Client: The target is a VOC family protein from Streptosporangiaceae: MTLGITHLVHANVVCADFDRSFDFYTRVLGARLIGRVFEFDAAADFQAILDVTGSVRCKAALLTWSDDDAATYLDLLCFADERGEPVPRTAKQPGLARLGLRVRDMTATLARIREHDVPVVAGPVTLTPMPGRHRHVLTIRDPDGTMLNLMEFPELGSGRG

The starting minibinder is: DRNSPRGLRARIMKLFKHLVRVVDAAPDKQSDAVKQLNKLINQLFMALSAGNPVDVDEIGREGEALM

Modelled complex:
């Protein structure tokens, strides 16, 4: 018998400055807020499941790029009373490295990335992992250094830009 | 497959969005009905964020009764 894992529910991204990261994901990357922004004090059960201690004021938002209510969503979380320093990861550093986000049009994506002065780590690069399959990939970082791969899959009917 | 894990989560998400819209549209944000709707919304948020168990059908019925 397996554990019965069925899908990836969300990815959680902790940020040092909620408004900065919220604006980045919504205004720059086009994510939509699901419901509302929540501010709450972390209760003992929330602290226990995250293996943290002490009462901590939290600010959170659920963000999506999908109209599918079953799709994986982003859980943006800020611990307002504790100031952790970002630890920007390199691609070879073990652990969770990056999130992959599909974009419809790399040209439009680059224009928007440059308009908002988003730091580019690498690319765009065209990868051809097998004949007839290519993708255009751009690597950026969010405001806390989280690495994001923005990927266009031209053979899957990307919009024309 | 509304009773699968993905289907259940989709129903939780849909109800969460619906109740938030109802509260956002309410003329009196301090009414007892809105306060109770916000408790239901918080339960749905904790289900979506922390995986807390919820009975989505019961929350749906409770929400309807408050409207």

Consultant: Every structure and outcome here reflects a prediction model's view of the interface, not a laboratory measurement.

Client: Will the target be bound less tightly after the binder replacements R6->K and N52->K?

Consultant: No, more tightly, by prediction, so this mutant becomes the incumbent. Loop residue N52 has no steady partner, whereas K52 forms a salt bridge with target D45, a plausible source of the gain. In helix 1, K6 still lies against target H7 and A70, though it loses arginine's hydrogen bond to the A70 backbone.

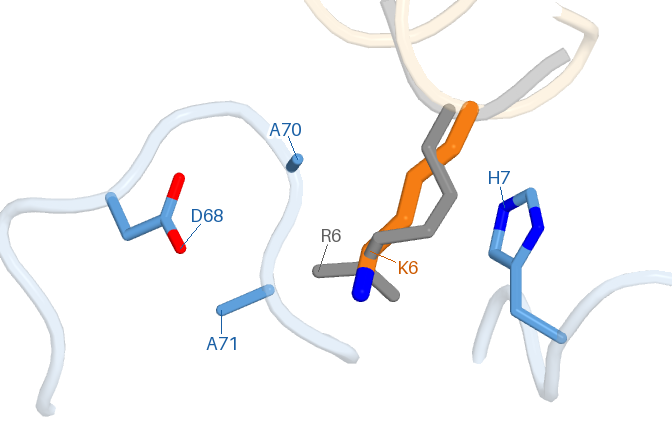
R6->K near target H7 and A70, with the old side chain gray, the new one orange and target residues blue. These views use one predicted model apiece and draw its polar contacts as dashes; a bond that most other predictions lack is treated as absent in the text.

Client: Suppose M13->K and S49->A were present. Would this become a poorer binder?

Consultant: Yes, a far poorer one is predicted, with no reliable pose. In the incumbent, M13 nestles against target I34, D69 and Y73, while S49 in helix 2 hydrogen-bonds to target D75. Putting a charge in a partly greasy site could be costly, as could removing the hydroxyl.

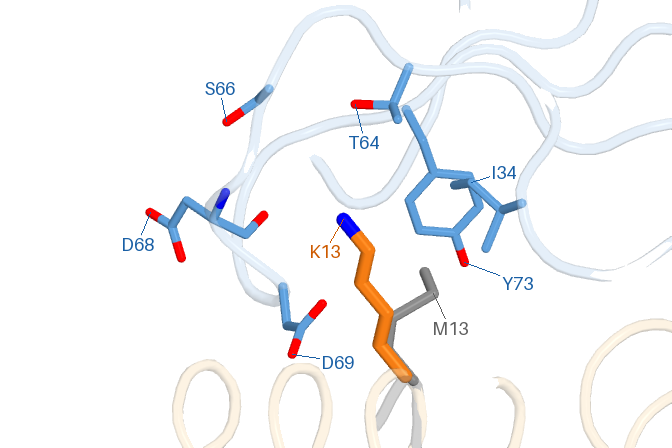
M13->K laid onto the earlier pose, near target I34, D69 and Y73.

Client: How's binding affected by K17->R and V23->M?

Consultant: Very negatively, in the model, which cannot place this mutant with confidence. The incumbent's K17 leans on target I34 and pairs with D69, while V23 only grazes target R36. Arginine keeps the charge, so these contacts offer no clear explanation.

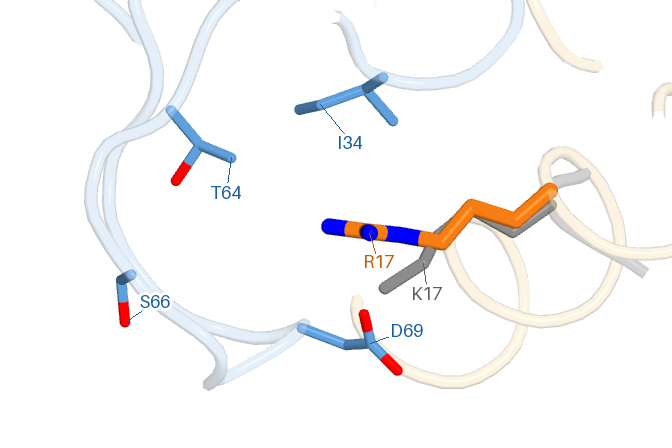
K17->R near target I34 and D69.

Client: In which direction do N38->R and N42->L push binding?

Consultant: Sharply downward, by prediction. Binder N38 hydrogen-bonds to target R36, and arginine instead brings positive charges together, which probably repel. L42 finds no steady partner where asparagine brushed target F38.

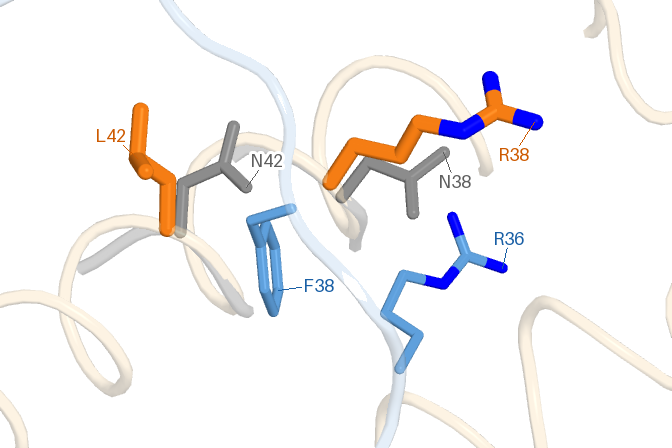
N38->R and N42->L near target R36 and F38.

Client: Will the target be bound less tightly after P5->D and K6->Y?

Consultant: Yes, much less tightly, the model says. P5 rests on target T6, which aspartate hardly reaches. Y6 keeps the contacts with target H7 and A70 and adds a hydrogen bond to D68, so losing proline is the likelier problem.

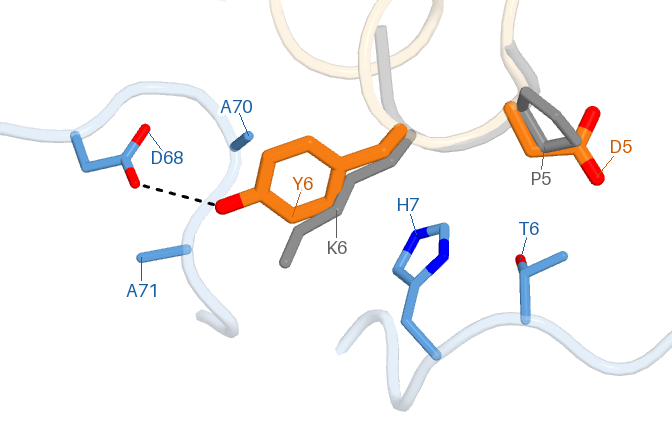
K6->Y and P5->D near target T6, H7, D68 and A70.

Client: Suppose F16->Y, K17->R and V23->L were present. Would this become a poorer binder?

Consultant: Yes, a poorer one is expected. Y16 keeps phenylalanine's contacts with target I34 and G35 but loses F38. R17 retains the I34 contact and the D69 salt bridge, and L23 still only skims target R36. The lost ring contact may matter, but no replacement is tested alone.

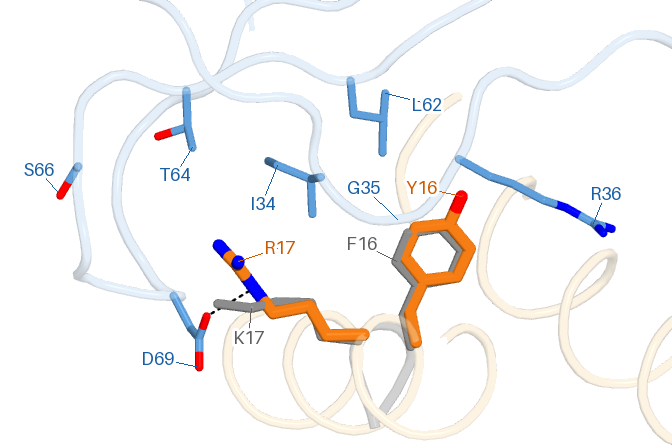
F16->Y and K17->R near target I34, G35 and D69.

Client: How's binding affected by K6->L, R9->Q and A10->V?

Consultant: Positively, by prediction, and this is the new incumbent. L6 takes over lysine's place against target H7 and A70. Q9 keeps the contact with target V9 and adds a hydrogen bond to H7, while V10 sits against target D69 and A70, as alanine did. Binder K14 also gains a salt bridge with D69. The nonpolar side chains may fit this patch more snugly, but the credit belongs to the set.

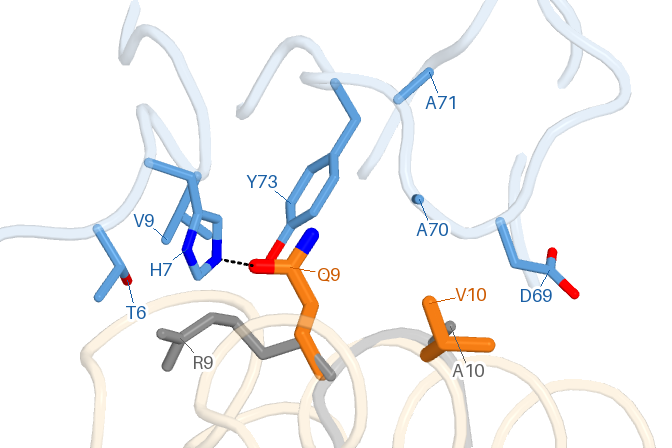
R9->Q and A10->V near target H7, V9, D69 and A70.

Client: In which direction do D24->A and I41->T push binding?

Consultant: Steeply downward in the prediction, which yields no trustworthy pose. The incumbent's I41 lies against target R36 and F38, and D24 sits at the edge of R36. Threonine offers less greasy surface and alanine removes a negative charge near that arginine, so either could hurt.

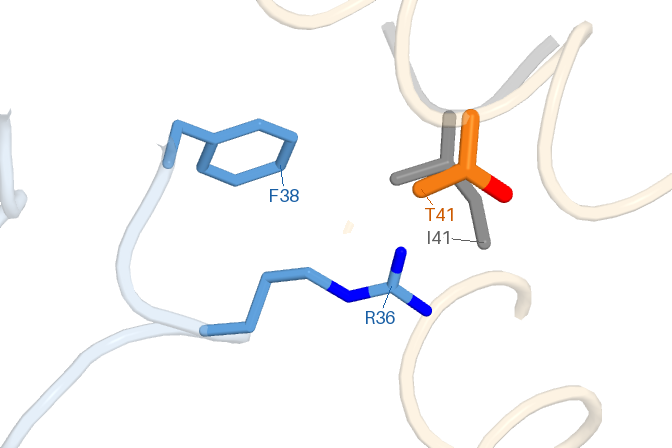
I41->T laid onto the earlier pose, near target R36 and F38.

Client: Will the target be bound less tightly after N42->E and S49->A?

Consultant: No, about equally tightly, by prediction, and the incumbent stays. E42 grazes target F38 just as asparagine does. A49 gives up serine's hydrogen bonds to target D75 and, through the backbone, H10. They seem dispensable, which points toward M13->K as the trouble in the earlier pairing.

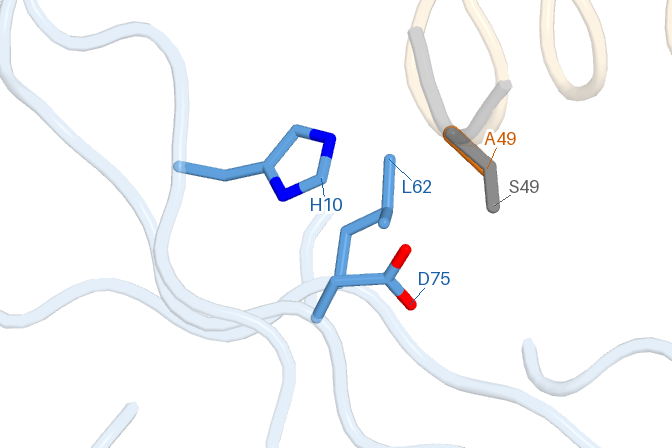
S49->A near target H10, L62 and D75.

Client: Suppose L6->S and K17->N were present. Would this become a poorer binder?

Consultant: Yes, a much poorer one, according to the model. Serine scarcely reaches target H7 and A70, where leucine fits closely. N17 hydrogen-bonds to the backbone of target G35 but loses the I34 contact and the D69 salt bridge. New hydrogen bonds apparently cannot make up for the lost packing and charge pairing.

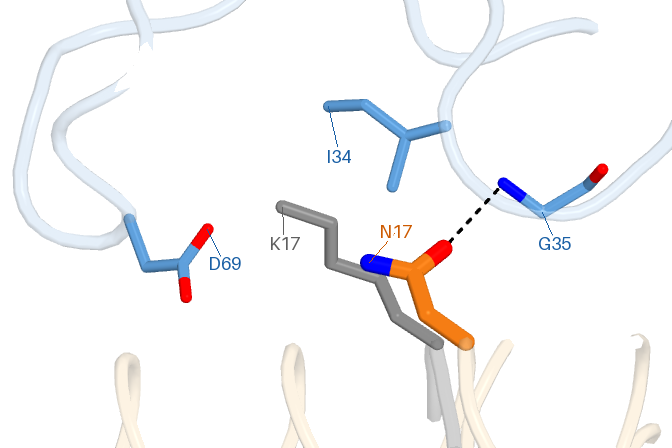
K17->N near target I34, G35 and D69.

Client: How's binding affected by F16->Y and N42->W?

Consultant: Positively, in the prediction, making this mutant the incumbent. Tryptophan spreads over target F38 and F40, an aromatic patch that asparagine hardly reaches. Y16 keeps its contacts with target I34, G35 and F38 and adds hydrogen bonds to the I34 and R36 backbone. Binder D24 gains a salt bridge with R36, while I41 slips off F38. Y16 also appeared in a weaker mutant, without these hydrogen bonds, so its value may depend on its neighbors.

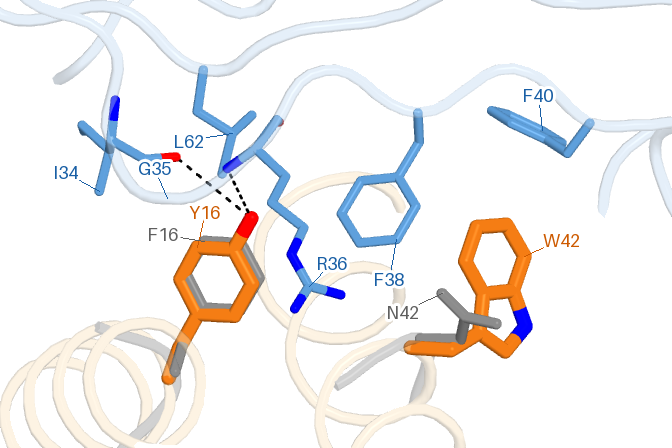
F16->Y and N42->W near target I34, G35, R36, F38 and F40.

Client: In which direction do K14->R and S49->A push binding?

Consultant: Nowhere; predicted binding stays roughly put, and so does the incumbent. R14 preserves the salt bridge with target D69 and adds some packing there. A49 again sheds the hydrogen bonds to target H10 and D75 at no evident cost.

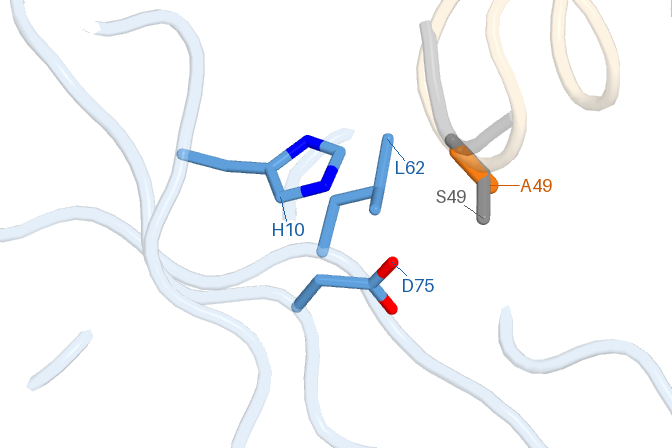
S49->A beside target H10, L62 and D75.

Client: Will the target be bound less tightly after I41->F and W42->F?

Consultant: Yes, far less tightly, by prediction. F42 still covers target F38 and F40, and F41 meets R36 and F38 more fully than isoleucine. However, binder N38 loses its hydrogen bond to R36. The ring at 41 may crowd that spot, though the contacts hardly explain so large a drop.

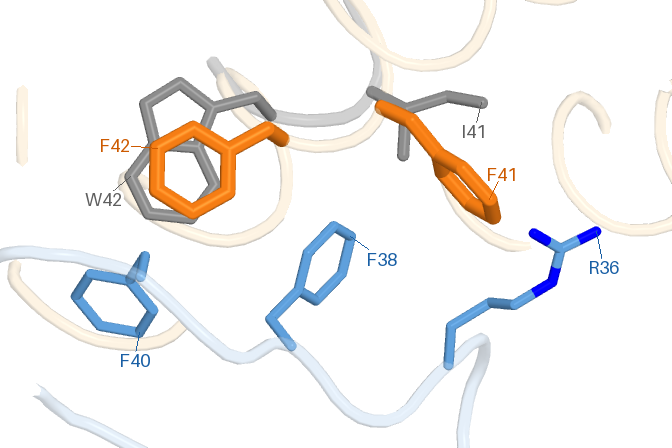
W42->F and I41->F near target R36, F38 and F40.

Client: Suppose P5->D and L48->I were present. Would this become a poorer binder?

Consultant: Yes, a far poorer one is predicted. Aspartate again loosens the contact with target T6. I48 still touches target L62 and Y73 and keeps its backbone hydrogen bond to Y73, but loses the one to H10. Binder S49 also lets go of target D75, and Y16 of the I34 backbone. Isoleucine's earlier branching may shift helix 2, although P5->D is a suspect too.

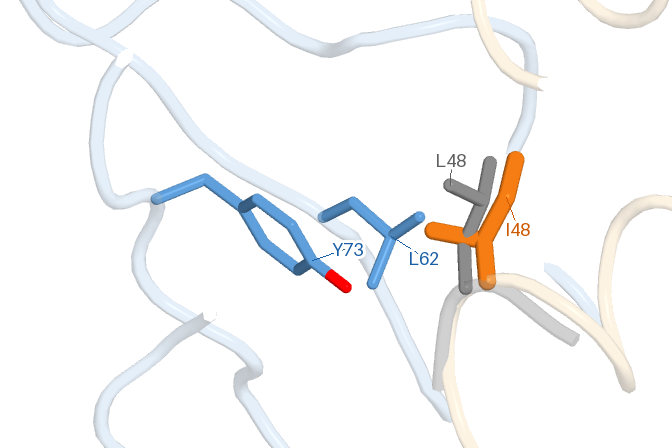
L48->I near target L62 and Y73.

Client: How's binding affected by K17->A and K52->H?

Consultant: Very negatively, by prediction, and no dependable pose emerges. The incumbent's K17 pairs with target D69 and its K52 with target D45. Alanine is short and uncharged, and histidine is mostly neutral, so both salt bridges would probably go.

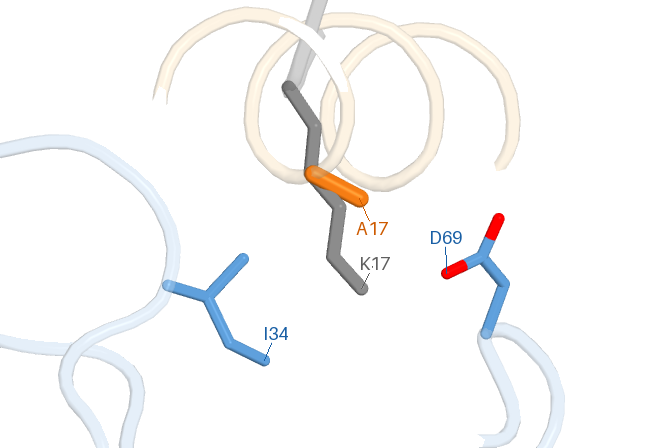
K17->A near target I34 and D69.

Client: In which direction do Y16->N and S49->R push binding?

Consultant: Far downward, in the model, which settles on no convincing arrangement. Asparagine lacks the ring that Y16 lays against target I34, G35 and F38. Arginine may also be too bulky for serine's place by target H10 and D75, where small alanine is tolerated.

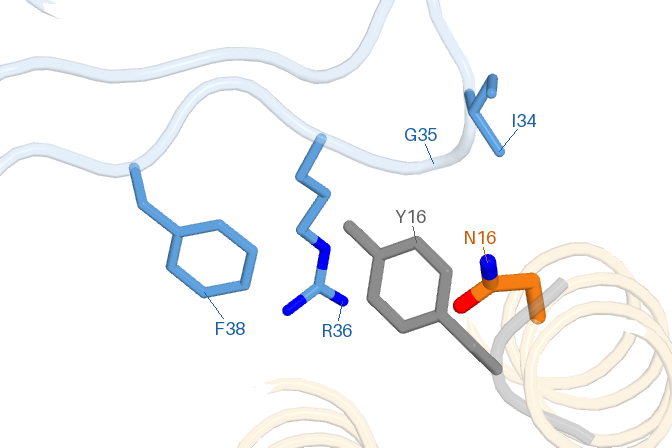
Y16->N laid onto the earlier pose, near target I34, G35, R36 and F38.

Client: Will the target be bound less tightly after L6->Y and W42->R?

Consultant: Yes, less tightly, by prediction. Y6 keeps leucine's contacts with target H7 and A70. R42 reaches target F38 but not F40, so thinner coverage of the aromatic patch is a reasonable explanation.

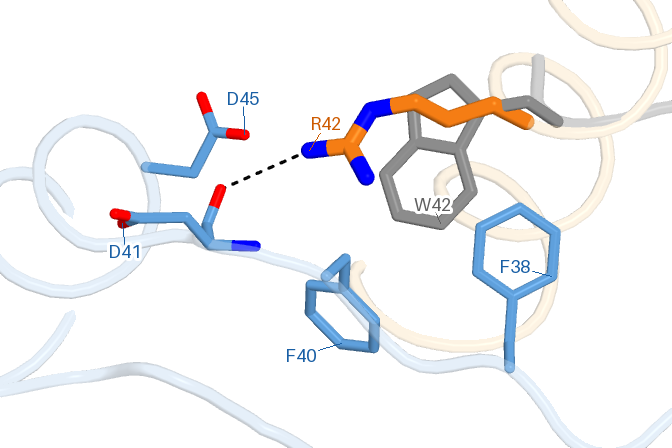
W42->R near target F38 and F40.

Client: Suppose V20->Y and F45->M were present. Would this become a poorer binder?

Consultant: Yes, a much poorer one is expected. M45 keeps phenylalanine's contact with target F38 but loses L62. Y20 stays against target G35, hydrogen-bonds to its backbone and trades R36 for I34, while binder Y16 loses its hydrogen bonds to the target backbone. Crowding at 20 and poorer filling at 45 are both plausible.

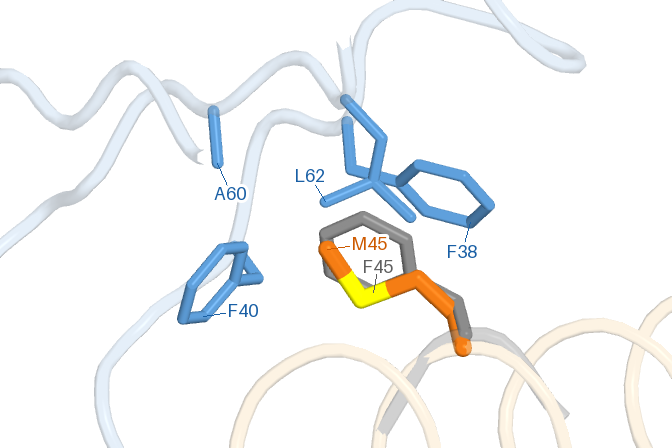
F45->M near target F38, F40, A60 and L62.

Client: Which design comes out best overall?

Consultant: The incumbent, which carries R6->L, R9->Q, A10->V, F16->Y, N42->W and N52->K. Its modelled interface is confident, and it is predicted to bind far better than the start.

Its sequence is: DRNSPLGLQVRIMKLYKHLVRVVDAAPDKQSDAVKQLNKLIWQLFMALSAGKPVDVDEIGREGEALM

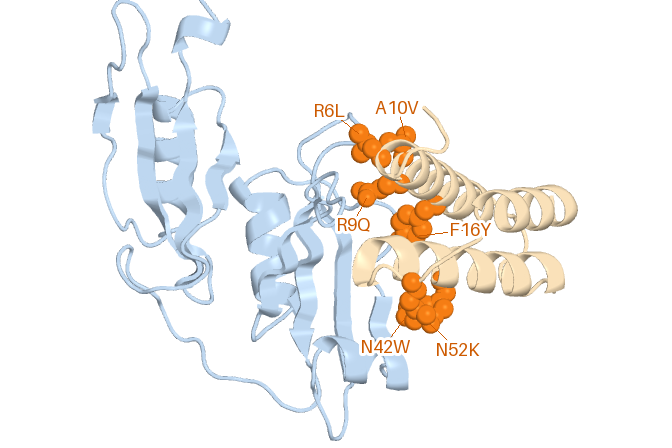
The final complex, with the target pale blue, the binder pale orange and side chains that differ from the start as orange spheres.

Client: What does this target want from a binder?

Consultant: The predictions favor a nonpolar core edged with complementary charges, although the replacements come in groups, so individual preferences are inferences. On helix 1, they favor proline at 5 against target T6, leucine at 6 and valine at 10 around target A70, and glutamine at 9. Methionine suits 13, near target I34 and Y73, with an aromatic ring at 16 and compact valine at 20 along target G35.

On helix 2, they favor isoleucine at 41, tryptophan at 42 over target F38 and F40, phenylalanine at 45 reaching target L62, and leucine at 48 against target L62 and Y73. Binder M46 and A50 cover target F46, and position 49 accepts serine or alanine.

Around the edge, target D69 is best met by lysine at 17 and either lysine or arginine at 14, target D45 by lysine at 52, and target R36 by aspartate at 24 and asparagine at 38.

The predictions argue against a positive charge at 13 or 38, aspartate at 5, extra bulk at 20, 41 or 49, and giving up the ring at 16 or 45. Even conservative replacements appear in much weaker mutants, and an added hydrogen bond is no assurance of better predicted binding.